# An antibody against a foxtail millet trypsin inhibitor, edit by edit

A lysine stands in a short loop between two strands, a positive charge among uncharged neighbors. It is the most distinctive residue of the site explored here, on the Bowman-Birk type major trypsin inhibitor of *Setaria italica*. The binder was an antibody Fv, made of heavy and light variable domains. All structures and outcomes below are model-based predictions, untested by experiment.

Target sequence: SGERPWKCCDLQTCTKSIPAFCRCRDLLEQCSDACKECGKVRDSDPPRYICQDVYRGIPAPMCHEHQ

Starting antibody: VH: QVQLVESGGGVVRPGRSLRLSCAASGFTVRFSEMNWVRQAPGKGLEWVAYILGSGDIKYYRDSVKGRFTISRDDSKNTLYLQMNSLRTEDTAVYYCARDTVGKDIERDAFLAMGVWGLGTTVTVSS VL: DIVMTQSPLSLSVTPGEPASISCRSSQSLVLYYGLNALDWYLQKPGHSPQLLIYLASYRASGVPDRFSGSGSGTEYTLKISRVEAEDVGVYYCMQGLDHNITFGQGTKLEIK

Antibody residues carry the prefix H: (heavy) or L: (light), and target residues have none. Numbering is sequential along each chain and follows no antibody scheme. Each step edited the best design so far, called the reference, and was compared with it.

## Aspartates in the heavy-chain loops

In step 1, the model suggested that H:Asp56Asn probably left affinity lower than before. The edit removed a negative charge from CDR-H2, but neither this variant nor the starting antibody could be placed reliably on the target, so contacts offered no explanation. The start remained the reference.

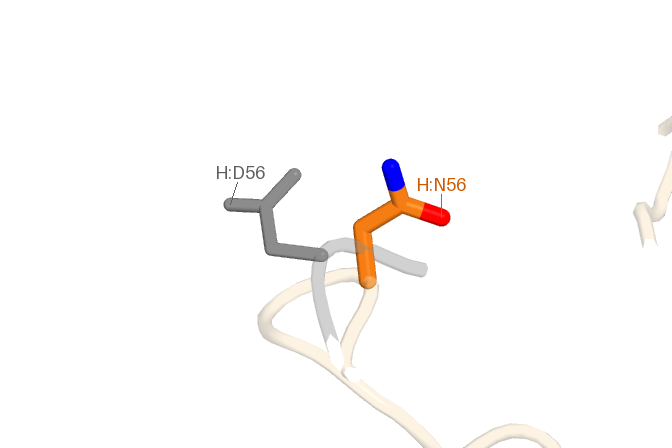
H:Asp56Asn, with the old binder laid onto the new pose, the old side chain gray and the new one orange; target residues, blue in close-ups, are too distant to appear. Only one of the repeated predictions is pictured each time, with dashes for its possible hydrogen bonds; a bond that most other predictions lack is treated as absent in the text.

Step 2, H:Asp108Thr, was predicted to be strongly affinity-enhancing. The antibody now took a well-defined position, with this CDR-H3 threonine hydrogen-bonding to Gln12 and resting against Cys14 in a target strand. Threonine suits an extended backbone and costs less to bury than a charged aspartate, which may explain the gain. This variant became the reference.

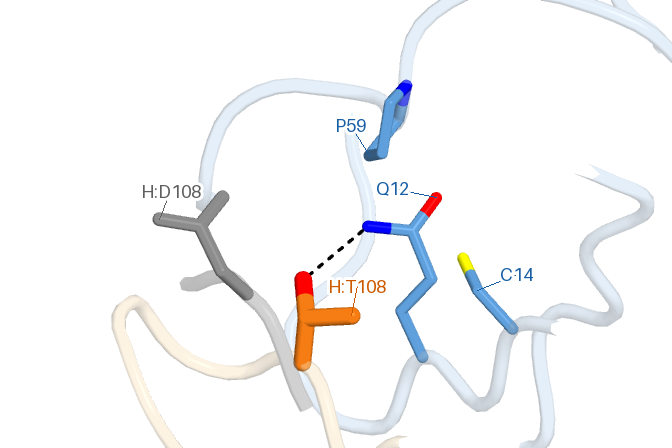
H:Asp108Thr beside target residues Gln12, Cys14 and Pro59.

## CDR-L3 and the lysine loop

When L:Leu97Gly was modeled in step 3, the complex was destabilized. Leucine had lain against Ser17 and Ile18, its backbone hydrogen-bonded to that of Ile18. Glycine only grazed the loop, and nearby L:His99 lost its hold on Ser17. Less nonpolar surface and a looser backbone were plausible causes, and leucine stayed.

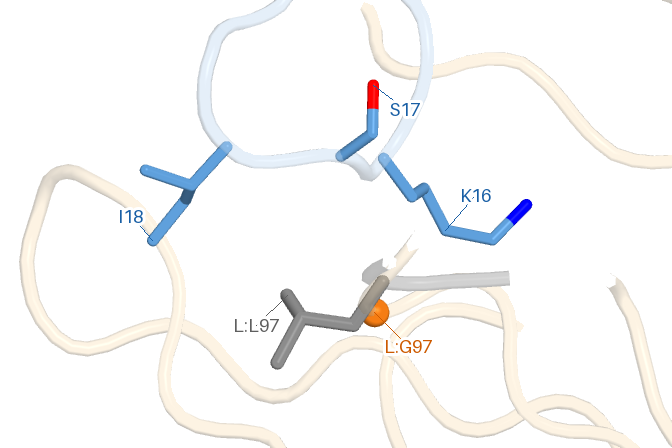
L:Leu97Gly with target residues Lys16, Ser17 and Ile18.

In step 4, the model suggested that L:His99Phe left affinity far lower. Histidine had hydrogen-bonded to Ser17 and the Pro19 backbone while touching both residues and Phe21. With phenylalanine, the antibody no longer had a reliable placement. A ring without nitrogens cannot make those bonds, so histidine's polarity may have mattered. The edit was dropped.

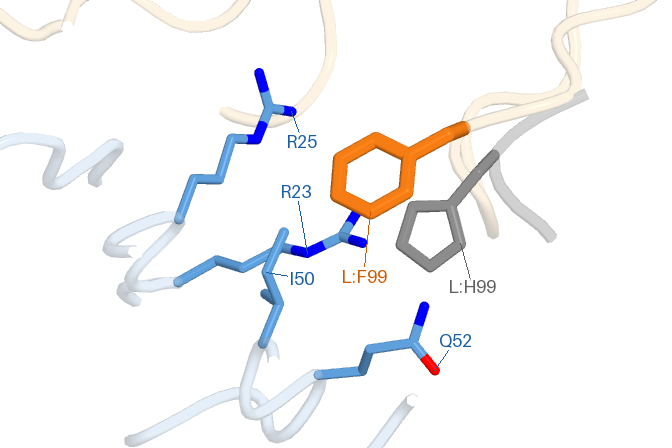
L:His99Phe, with the old binder laid onto the new pose and target residues Arg23, Arg25, Ile50 and Gln52 drawn.

## Around Leu11 and Ile18

Step 5, H:Asp104Tyr, came out as strongly affinity-enhancing in the prediction. The aspartate had made no lasting target contact, whereas tyrosine settled against Leu11. Farther along CDR-H3, H:Glu106 gained contact with Met62, and H:Arg107 with His64. An aromatic ring probably made a better partner for the nonpolar leucine than a carboxylate did. The edit joined H:Asp108Thr in the reference.

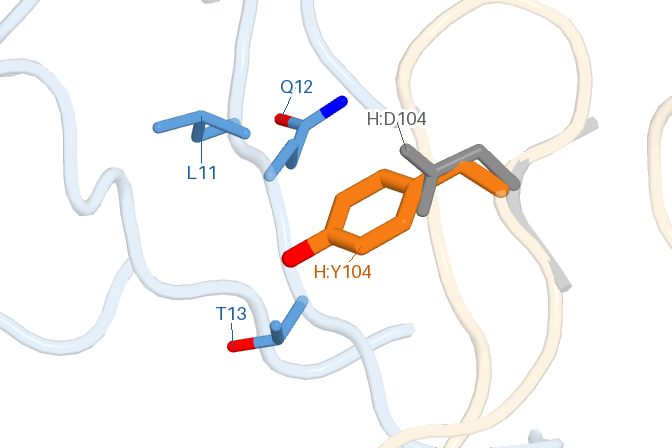
H:Asp104Tyr near target residues Leu11, Gln12 and Thr13.

Modeling L:Leu31Phe in step 6 left the complex essentially unaffected. This CDR-L1 position kept its contact with Lys16 and traded Ser17 for Ile18, while L:Tyr32 lost a hydrogen bond to the Ala20 backbone. The larger side chain seemed to shuffle contacts without net benefit, and leucine was retained.

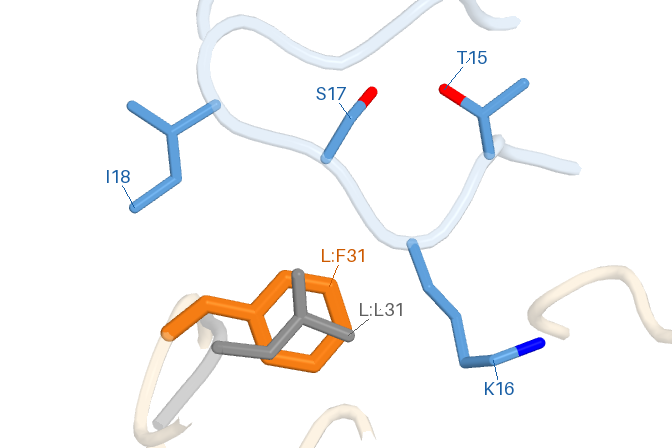
L:Leu31Phe alongside the target loop from Thr15 to Ile18.

For step 7, the model suggested that L:Leu97Ile left affinity about where it was. Isoleucine preserved both the packing and the backbone hydrogen bond with Ile18. Together with the glycine result, this implied that the position benefited from aliphatic bulk but tolerated different branching. The reference did not change.

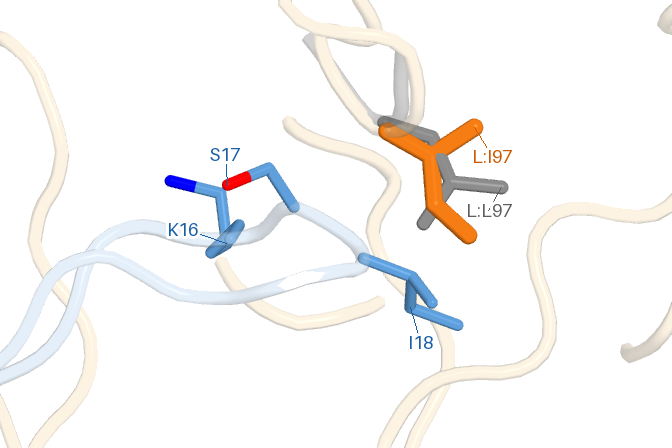
L:Leu97Ile with target residues Lys16, Ser17 and Ile18.

## The middle of CDR-H3

Step 8, H:Glu106Arg, was predicted to be slightly affinity-enhancing. Glutamate had leaned on Met62, whereas arginine hardly reached it, so direct contacts did not explain the small gain. The charge reversal was carried into the reference.

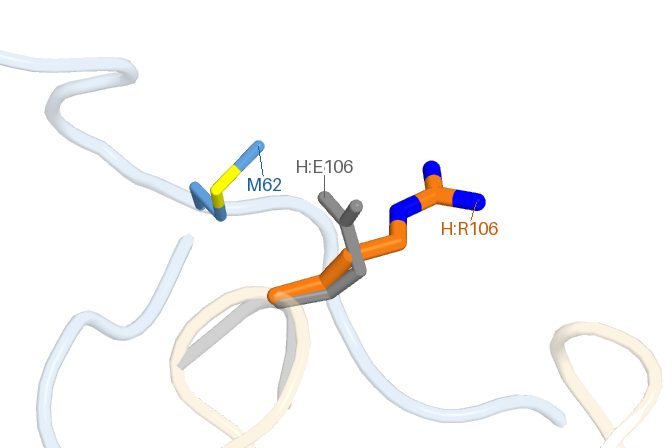
H:Glu106Arg and target residue Met62.

When H:Phe110Trp was modeled in step 9, the complex was destabilized. Phenylalanine had sat against Cys14 and Lys16, and tryptophan added Thr15. However, H:Arg107 lost its salt bridge to Asp10 and its backbone hydrogen bond with Gln12. The bigger ring may have shifted the loop out of its preferred fit. Phenylalanine stayed.

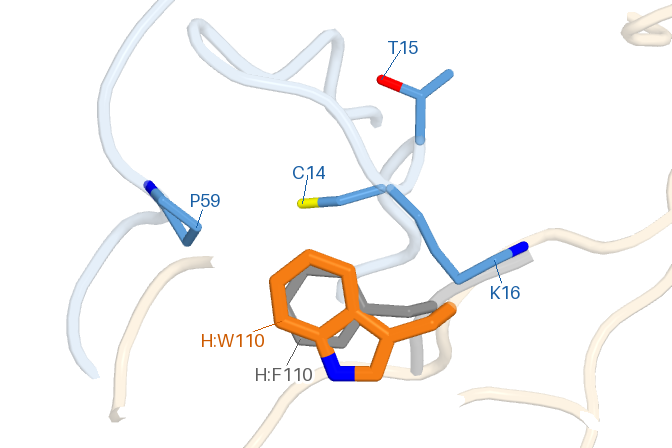
H:Phe110Trp among target residues Cys14, Thr15, Lys16 and Pro59.

In step 10, the model suggested that H:Arg107Gly left affinity roughly unchanged. Arginine had formed the Asp10 salt bridge, touched Met62 and His64, and hydrogen-bonded to the His64 backbone. Glycine kept only the backbone bond with Gln12. That bond may have been the useful part, since a flexible, charged side chain pays for its contacts in lost motion and hydration. The edit was not adopted.

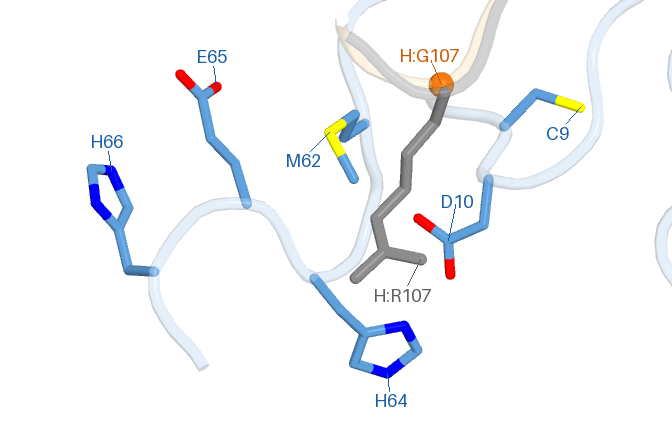
H:Arg107Gly with target residues including Asp10, Met62 and His64.

## CDR-H1 near Arg23 and Arg25

The prediction for step 11, H:Phe31Asp, was affinity-neutral. Phenylalanine had touched Gln52 and made a backbone hydrogen bond to Arg23. Aspartate bonded to Arg25 instead and formed a salt bridge with it, while H:Arg30 lost its own bridge to Glu37. Gains and losses may have canceled, and the reference stood.

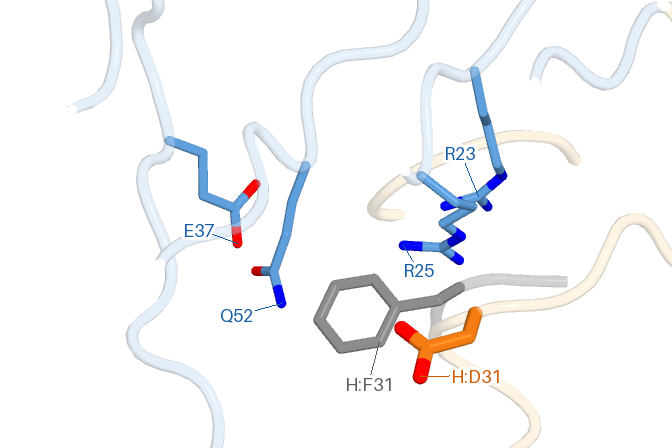
H:Phe31Asp near target residues Arg23, Arg25, Glu37 and Gln52.

## The strand from Gln12 to Cys14

When H:Ala109Tyr was modeled in step 12, the complex was greatly destabilized. Alanine had paired its backbone with those of Gln12 and Cys14. Tyrosine kept that pairing and added contacts with Leu11, Gln12 and Thr13, but H:Tyr104 lost Leu11 and H:Arg107 no longer lay against Asp10. The new ring apparently competed with H:Tyr104 for the same surface. Alanine was kept.

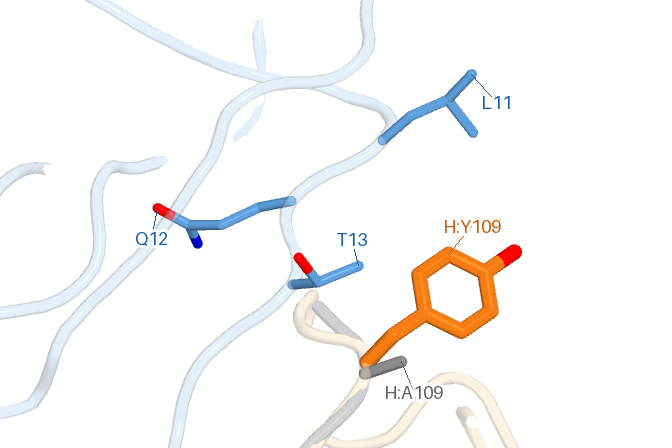
H:Ala109Tyr beside target residues Leu11, Gln12 and Thr13.

## CDR-H2 and Phe21

For step 13, the model suggested that H:Leu52Ile left affinity much as before. Both side chains met Phe21, and isoleucine also reached Val54. Either isomer seemed adequate for this nonpolar patch, so leucine remained.

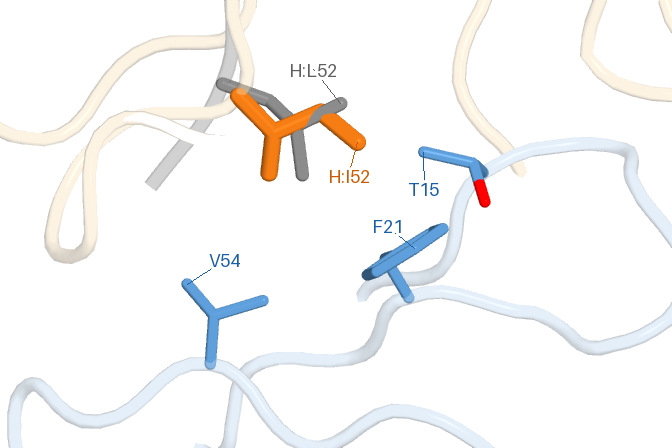
H:Leu52Ile with target residues Thr15, Phe21 and Val54.

Step 14, H:Tyr59Phe, was computed to be affinity-neutral. The ring rested on Phe21 with or without its hydroxyl, suggesting that the hydroxyl added little. The reference kept tyrosine.

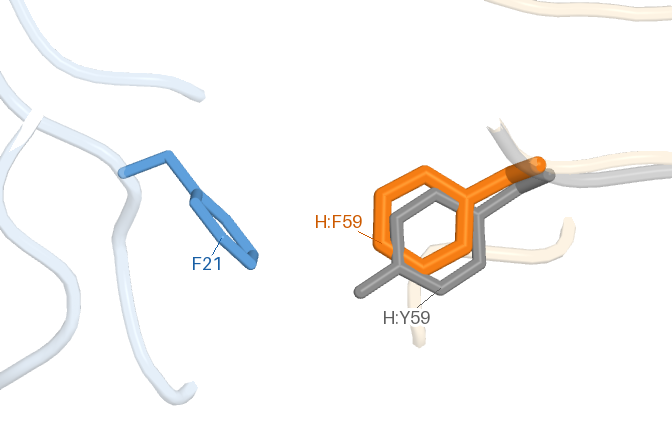
H:Tyr59Phe next to target residue Phe21.

## CDR-L1 and Lys16

When L:Asp39Trp was modeled in step 15, the complex was destabilized. Aspartate had formed a salt bridge with Lys16. Tryptophan merely lay against the lysine, and H:Phe110 lost contact with it. With largely nonpolar antibody residues around it, the lysine probably suffered from losing its countercharge. The edit was discarded.

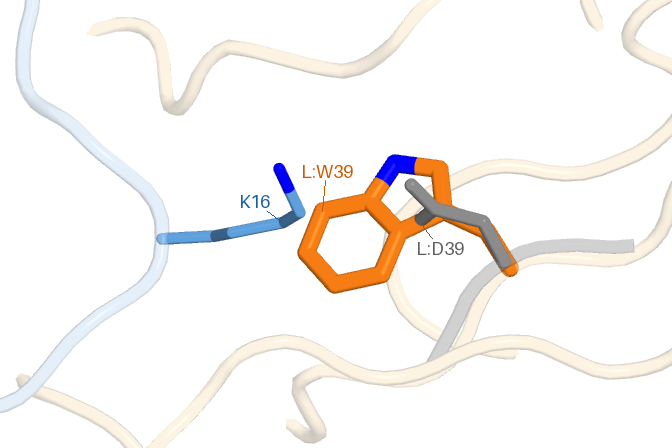
L:Asp39Trp beside target residue Lys16.

## The whole interface

The best design was the reference set in step 8, H:Asp104Tyr/H:Glu106Arg/H:Asp108Thr. All its edits lay in CDR-H3, and it was predicted to bind far better than the start.

Final antibody: VH: QVQLVESGGGVVRPGRSLRLSCAASGFTVRFSEMNWVRQAPGKGLEWVAYILGSGDIKYYRDSVKGRFTISRDDSKNTLYLQMNSLRTEDTAVYYCARDTVGKYIRRTAFLAMGVWGLGTTVTVSS VL: DIVMTQSPLSLSVTPGEPASISCRSSQSLVLYYGLNALDWYLQKPGHSPQLLIYLASYRASGVPDRFSGSGSGTEYTLKISRVEAEDVGVYYCMQGLDHNITFGQGTKLEIK

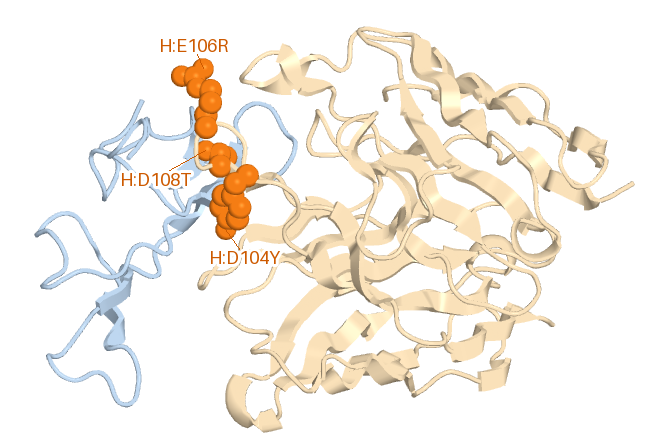
The final complex, with the target pale blue, the antibody pale orange and the side chains of H:Asp104Tyr/H:Glu106Arg/H:Asp108Thr as orange spheres.

The predictions favored a CDR-H3 that paired its backbone with the target strand at Gln12 and Cys14, through H:Arg107, H:Ala109 and H:Leu111. Along that loop they preferred a neutral threonine at H:108, a small residue at H:109, phenylalanine at H:110, and an aromatic ring at H:104 to meet Leu11. Arginine at H:106 helped only slightly.

Around the lysine loop, they favored an acid at L:39 for Lys16, leucine or isoleucine at L:97 for Ile18, and histidine at L:99, although that residue's contacts did not persist in the final model. Nonpolar CDR-H2 side chains covered Phe21 and accepted conservative swaps, while H:31, H:107 and L:31 tolerated the replacements tried.

The choices to avoid, by these predictions, were aspartate at H:104 or H:108, bulkier side chains at H:109 or H:110, glycine at L:97, phenylalanine at L:99, and a large aromatic in place of the acid that met Lys16.